The starting design is a nanobody that sits against a polymerase beta nucleotidyltransferase domain-containing protein from Algoriphagus, making most of its contacts through CDR3. All the structures and binding outcomes described here are computed predictions, not measurements.

Target sequence: MNQSTQHNVLASELGLKDSQLEEIRNFADKNPAIEEVIVYGSRAKGNYRPGSDVDLILVGKDLKLADQLSFWNDLDDSYQPYFFDVAILHQIQNDSLLEHIERVGKKIFVREV

Starting nanobody: QVQLVESGGGLVQPGGSLRLSCAASGFTFDDYQMGWFRQDPGKEREFVAALRWYGDSTAYADSVKGRFTISRDNAKNTLYLQMNNPKPEDTAVYYCARQQAITSRLRLDLVDYWGQGTQVTVSS

This is the structural model for those sequences.
Amino acid sequence: MNQSTQHNVLASELGLKDSQLEEIRNFADKNPAIEEVIVYGSRAKGNYRPGSDVDLILVGKDLKLADQLSFWNDLDDSYQPYFFDVAILHQIQNDSLLEHIERVGKKIFVREV
Amino acid sequence: QVQLVESGGGLVQPGGSLRLSCAASGFTFDDYQMGWFRQDPGKEREFVAALRWYGDSTAYADSVKGRFTISRDNAKNTLYLQMNNPKPEDTAVYYCARQQAITSRLRLDLVDYWGQGTQVTVSS
């Protein structure tokens, strides 16, 4: 088994509680089109502030805007105290953002096949 | 074809008001997150205001909070920026923007379509 960033990511490194991180994983697991979830931005870099957004990338070849909205609605309904940013990886056109995600992104969910 | 067309820019005195409009076509307007950026010469575009596609959630840059109001008219496929009490620092080209991501603010690196821009000049 390959060691992945998911195995090495602690919720505390992201400024989250263990229960909060697990809840995000459970929302991702509900939708088979979601193959991975990646945290990026300040929480992935460790320089977040209280109240920083949680920046999330959904990975999956079949992902559509409706999947993104459904996942975001689950997060919004969760009563977690954060604002969530949700984008789909294959919709991102900005090369600098793609390089940032590759360099610092932390996979918090990877679907088992 | 997606189009975003800004209008309503011009010269305004400090303490006055100006309303910018962004007419959108070629997509289902209320299915996207939309907002405004602005740009000074020689600088990157900066976020100004965002409105979620449900229309009940807004975000503002700290520099404009309490002075600018974003709104929309879904029947006209039009986004608005009401600029009250503009300051000389608000002088910039204002751009309407659309993105597919769902975020608390619009993100420069997630915008997929821009308007042509409209100049706002706040005189002293």

Residues are numbered sequentially along each chain, not by an antibody scheme. In CDR3, Ile102 lies against the target's helical residues Gln68, Leu69 and Trp72, while its neighbors follow a target strand through Asp85, Val86 and Ala87. Farther along the loop, Arg107 meets target aspartates and Leu110 a hydrophobic patch. From CDR2, Trp53 and Tyr54 rest on the target's Leu69. Each variant is built on and compared with the template, the best design so far. Mutations are always in the nanobody.

The first variant is Ala101Tyr, at a CDR3 alanine that lies against the target's Ala87. It is predicted to bind much more weakly, and the model cannot place it on the target with confidence. Alanine against alanine suggests a close fit, probably with no room for an aromatic ring.

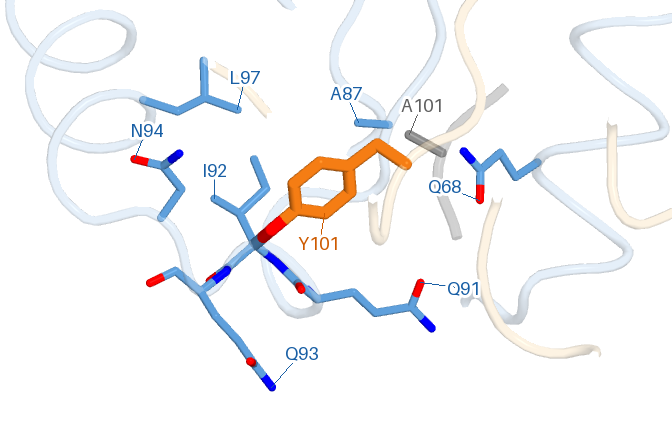
Ala101Tyr near the target's Ala87, Gln91 and Ile92, with the old side chain in gray, the new one in orange and target residues in blue. These views use one predicted model apiece and draw its polar contacts as dashes; a bond that most other predictions lack is treated as absent in the text.

Tyr54Asp replaces a CDR2 ring that touches the target's Leu69. Predicted affinity is about the same, so the template keeps tyrosine. The aspartate makes no lasting contact, which suggests that the tyrosine offers little net benefit in this template.

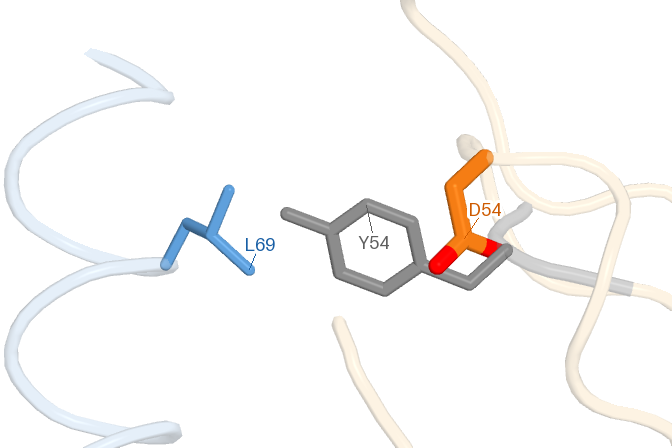
Tyr54Asp beside the target's Leu69.

Ser104His and Leu110Val come together in CDR3. Ser104 hydrogen bonds to the target's Asp53, touches Phe83 and bonds through its backbone to Asp85, while Leu110 nestles against Ile92 and Leu97. The pair ranks far lower, and no reliable pose emerges. Histidine may crowd the serine's site, or valine may fall short of the hydrophobic patch, but the effects cannot be separated.

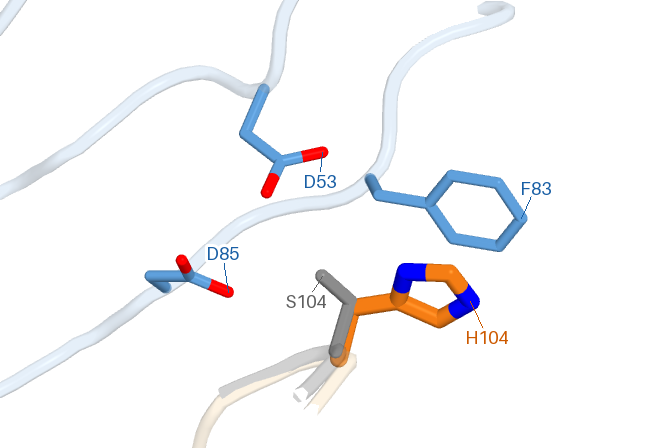
Ser104His with the target's Asp53, Phe83 and Asp85.

In CDR3, Asp109 rests against the target's Asn94 and Leu97. With Asp109Tyr, the nanobody is much less likely to bind, by the model, and its placement becomes uncertain. The ring may be too large here, or the aspartate may help shape the loop.

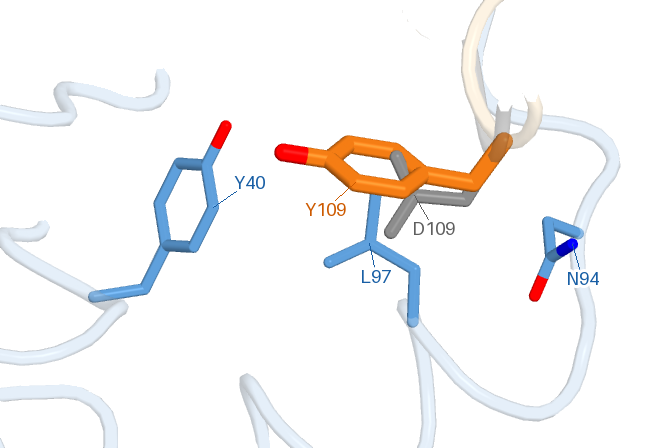
Asp109Tyr near the target's Tyr40, Asn94 and Leu97.

Gln100Asp shortens and charges a CDR3 side chain that leans on the target's Gln91. Predicted affinity falls steeply, with no dependable pose to inspect. One possible cause is the cost of stripping water from a charge so near the target's hydrophobic Leu65.

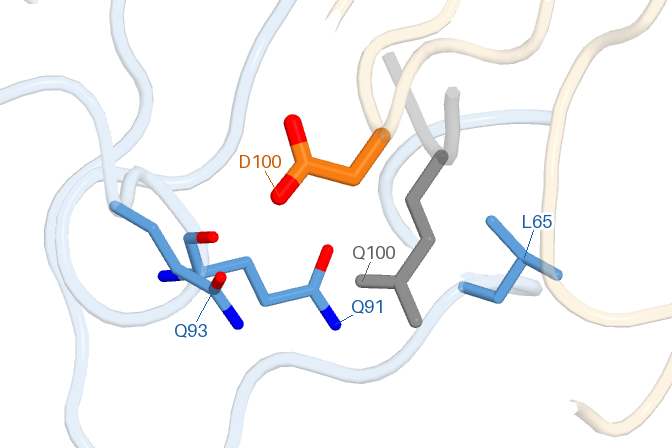
Gln100Asp with the target's Leu65, Gln91 and Gln93.

Asp31Val alters a CDR1 residue that has no consistent contact with the target. The modelled interface improves, and this variant becomes the template. Valine just grazes the target's Leu65, while the nanobody's Trp53 loses its contact with Leu69. With so little new contact, the gain may come from having a nonpolar group instead of a charge beside a leucine.

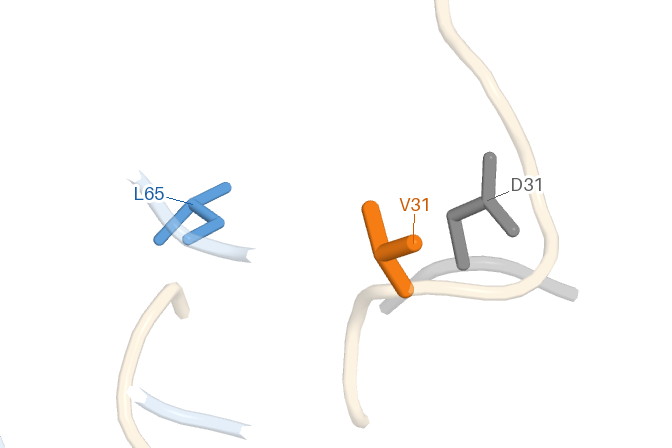
Asp31Val beside the target's Leu65.

Gly55Arg adds a long, positively charged side chain at a CDR2 position that makes no regular contact. The variant is predicted to bind more tightly and takes over as the template. Arg55 lies along the target's Trp72 and Asp76, hydrogen bonds to Asn73 and forms salt bridges with Asp76 and Asp77. Arginine seems well matched to this helix, with a stem that can cover the tryptophan and a tip that complements the acids.

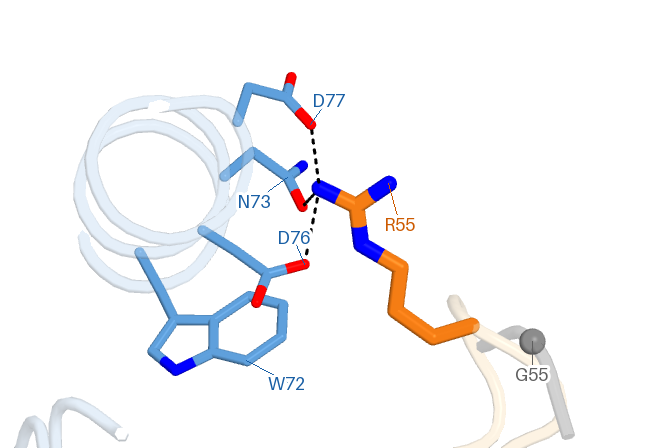
Gly55Arg with the target's Trp72, Asn73, Asp76 and Asp77.

Asp112Asn neutralizes a CDR3 residue that does not engage the target. Predicted affinity hardly moves, and the mutation is not kept. Asparagine brushes the target's Gln91 and Gln93, while the nanobody's Arg52 loses a contact it has been making with Trp72. The charge at this peripheral position appears to matter little.

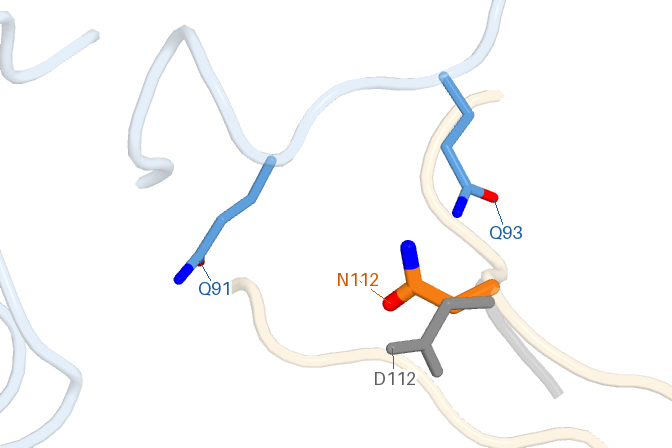
Asp112Asn near the target's Gln91 and Gln93.

The next variant combines Arg55Ser, at the arginine that reaches the target's Trp72, Asn73, Asp76 and Asp77, with Asp109Leu, at the aspartate beside Asn94 and Leu97. The modelled interface deteriorates sharply. Ser55 keeps none of the arginine's contacts, Leu109 touches only Asn94, and the nanobody's Arg107 loses a hydrogen bond to the target's Tyr40. Giving up the salt bridges probably hurts, but position 109 has already proved sensitive, so both mutations may contribute.

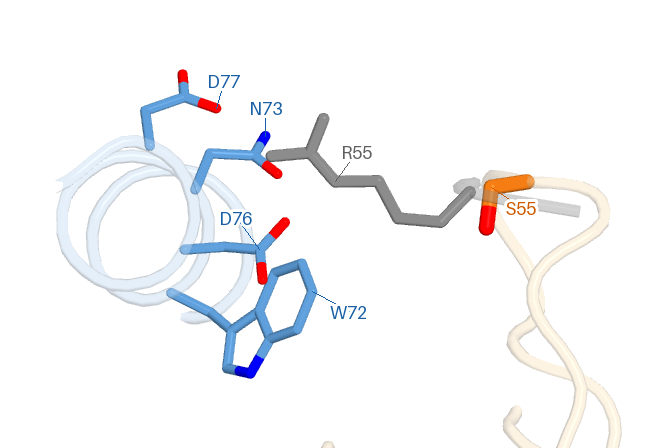
Arg55Ser with the target's Trp72, Asn73, Asp76 and Asp77.

Tyr54Phe removes the hydroxyl from a ring that, in the current template, touches both Leu69 and Trp72 of the target. This variant ranks higher and is adopted as the template. Phenylalanine has the same partners, so the contacts alone do not explain the gain. The hydroxyl may have been costly to bury, which would also fit the earlier finding that tyrosine does no better than aspartate.

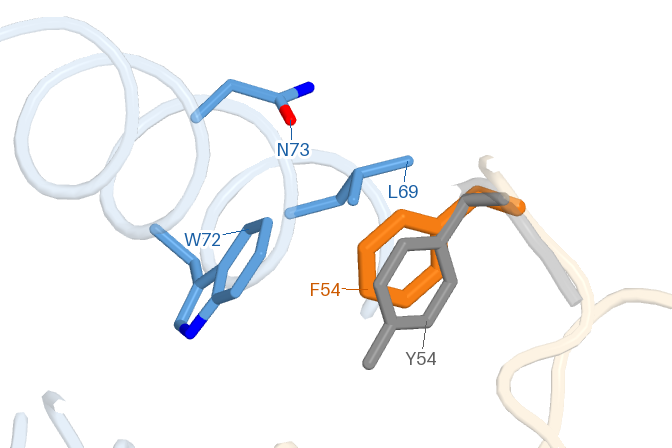
Tyr54Phe with the target's Leu69, Trp72 and Asn73.

Arg107His changes the CDR3 arginine that lies against and hydrogen bonds to the target's Tyr40 and forms salt bridges with Asp55 and Asp85. The model makes binding far less likely. Histidine manages only a hydrogen bond to Asp85, and the nanobody's Leu110 slips away from Ile92. Shorter and mostly uncharged, histidine is probably unable to satisfy this acidic site.

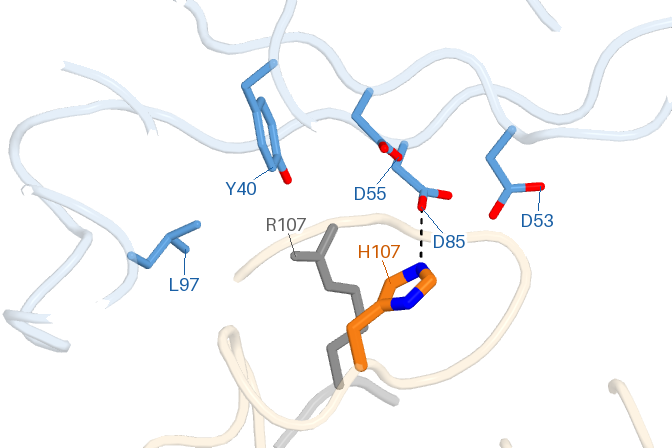
Arg107His with the target's Tyr40, Asp53, Asp55, Asp85 and Leu97.

Phe29Ser in CDR1 is paired with Gln100Leu in CDR3. Phe29 has no persistent target contact, whereas Gln100 touches and hydrogen bonds to the target's Gln91 and bonds through its backbone to Gln68. Predicted affinity rises, and both mutations enter the template. Leu100 gives up the hydrogen bond to Gln91 but still touches it, keeps the backbone bond and reaches Leu65, which Ser29 also skims.

Elsewhere, the nanobody's Val31 gains contact with Leu69, while its Tyr32, Trp53 and Arg107 stop resting against Leu65, Leu69 and Tyr40, respectively. A better hydrophobic fit around the target's leucines is a plausible reason for the gain, though this variant cannot divide the credit.

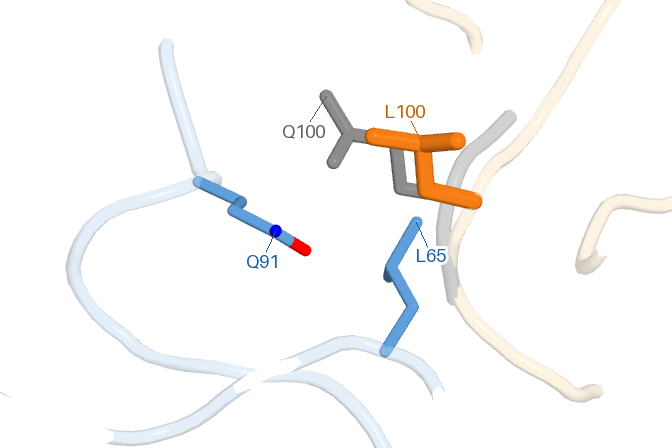
Gln100Leu with the target's Leu65 and Gln91.

Ser29Leu and Ile102Phe enlarge two side chains. Ser29 lies at the edge of the target's Leu65, and Ile102 sits against Gln68, Leu69 and Trp72, with a hydrogen bond between its backbone and that of Val86. The result is predicted to bind far more weakly. Phe102 retains those partners, but Leu29 finds none, and contact is lost between the nanobody's Val31 and Leu69 and between its Leu110 and Ile92. Extra bulk at either position may nudge the loops out of place.

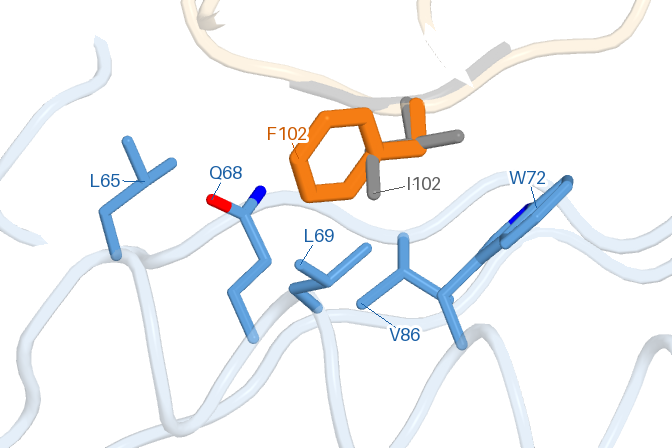
Ile102Phe with the target's Leu65, Gln68, Leu69, Trp72 and Val86.

Phe54Met puts a flexible chain in place of the ring on the target's Leu69 and Trp72. The variant ranks lower. Methionine touches both residues, but the nanobody's Arg52 moves from Trp72 to Phe83 and its Arg107 loses the salt bridge to Asp55, although Ser104 regains contacts with Asp53 and Phe83. A flat, rigid ring may hold this arrangement better than another nonpolar group of similar size.

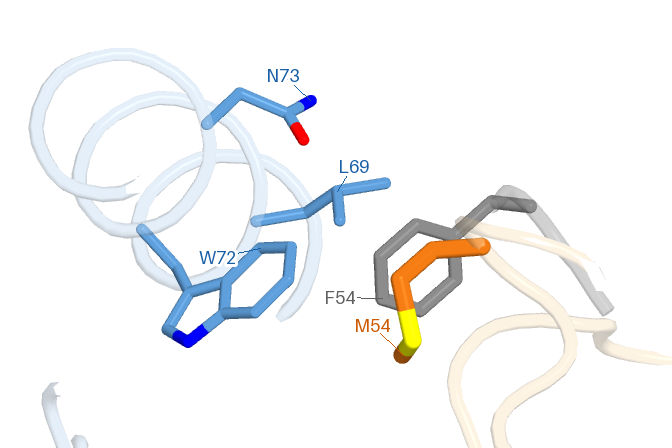
Phe54Met with the target's Leu69, Trp72 and Asn73.

Leu110Lys introduces a charge where leucine meets the target's Ile92 and Leu97. Predicted affinity drops a long way, and the model no longer settles on a trustworthy pose. Lysine would probably have to bury its charge among nonpolar side chains, even though the target carries acids elsewhere.

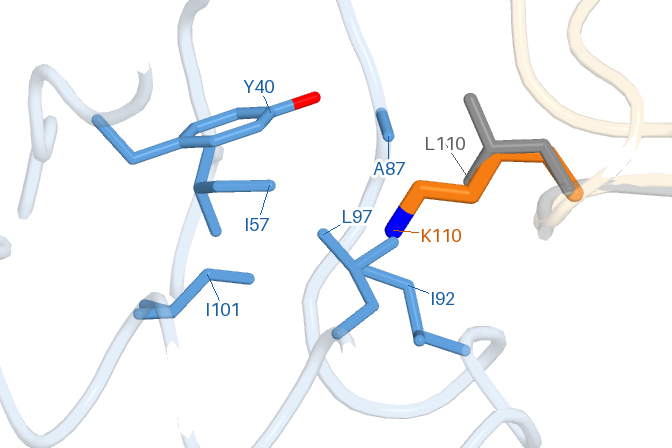
Leu110Lys, laid onto the earlier design's pose, with the target's Tyr40, Ile57, Ala87, Ile92, Leu97 and Ile101.

Ser29Phe restores the original residue where serine lightly touches the target's Leu65, leaving Leu100 in place. The modelled interface deteriorates. Phe29 stays clear of the target and the nanobody's Val31 loses Leu69, while Ser104 recovers Asp53 and Phe83. Serine therefore contributes in its own right in this template. Val31 also loses that contact in the Leu29 variant, so a small residue here may help indirectly by letting CDR1 settle against the helix.

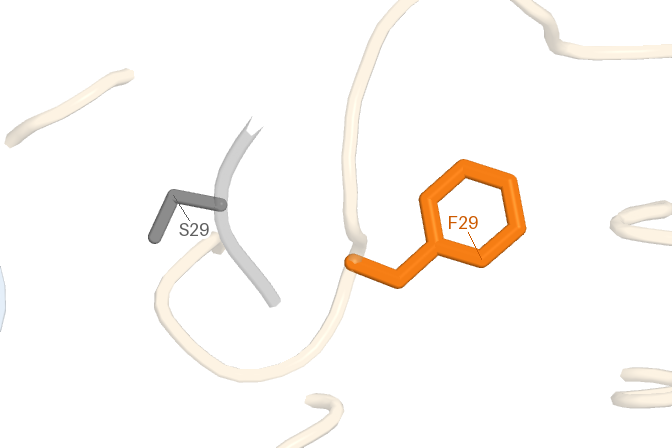
Ser29Phe, with the old binder laid onto the new pose and no target residue close enough to be drawn.

Arg52Trp and Leu100Tyr bring in two aromatic residues. Arg52, in CDR2, leans on the target's Trp72, while Leu100 touches Leu65 and Gln91 and makes its backbone bond to Gln68. This variant is much less likely to bind, by the model, and its pose shifts. Trp52 has no stable partner, and Tyr100 lies against Ala87 and Leu97 instead.

The nanobody's Val31, Phe54 and Arg55 lose their holds on Leu69, Trp72 and Asp76, respectively. New salt bridges from its Arg105 and Arg107 to Asp53, and a backbone hydrogen bond from Ile102 to Trp72, evidently do not compensate. Either ring could be too bulky for the earlier pose.

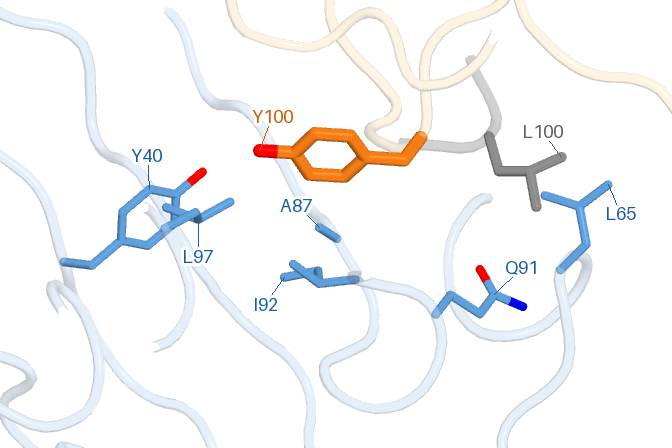
Leu100Tyr with the target's Tyr40, Leu65, Ala87, Gln91, Ile92 and Leu97.

Ile102Asn is combined with Arg107His. The isoleucine lies against the target's Gln68, Leu69 and Trp72 and pairs its backbone with Val86, and the arginine bonds to Tyr40, Asp55 and Asp85. The variant ranks far lower and cannot be positioned reliably. A polar amide probably suits the isoleucine's site poorly, but Arg107His already causes a large predicted loss alone, so the asparagine's effect is unknown.

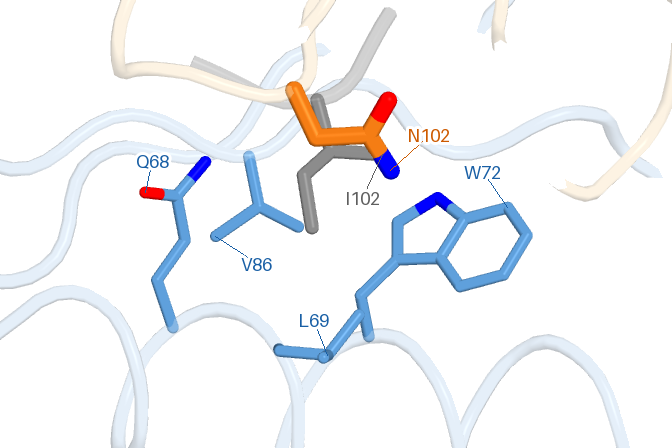
Ile102Asn with the target's Gln68, Leu69, Trp72 and Val86.

The best design overall carries Phe29Ser, Asp31Val, Tyr54Phe, Gly55Arg and Gln100Leu. It is predicted to bind much more tightly than the starting nanobody, and its interface is modelled with confidence.

Final nanobody: QVQLVESGGGLVQPGGSLRLSCAASGFTSDVYQMGWFRQDPGKEREFVAALRWFRDSTAYADSVKGRFTISRDNAKNTLYLQMNNPKPEDTAVYYCARQLAITSRLRLDLVDYWGQGTQVTVSS

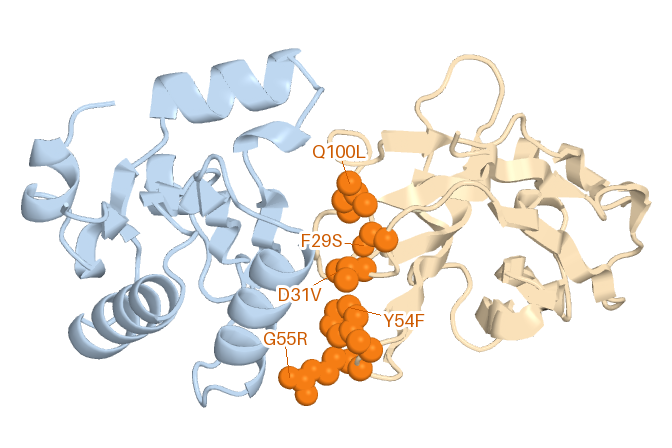
The whole final complex, with the target in pale blue, the nanobody in pale orange and the side chains that differ from the start as orange spheres.

For this target, the predictions favor keeping the core of CDR3 while covering more of the helix that runs from Leu65 to Asp76. In the core, the nanobody's small Ala101 fits against the target's Ala87, Thr103 touches Asp85, and Ile102 joins the helix to the strand at Val86. Position 107 calls for a long, positive side chain to reach Asp55, Asp85 and Tyr40. Position 110 suits a nonpolar leucine against Ile92 and Leu97, and neither replacement tried does as well as the neighboring Asp109.

Along the helix, the predictions favor nonpolar residues facing the target's Leu65, Leu69 and Trp72: Val31, Phe54 and Leu100, the last tested only alongside Ser29. They also favor a small residue at position 29 and an arginine at 55 to meet Asn73 and Asp76, with Arg52 left against Trp72. The changes to avoid are large rings at 101 or 109, aspartate at 100, lysine at 110 and histidine at 107. Aromatic residues at 52, 100 and 102 are also suspect, though each appears only with a second mutation.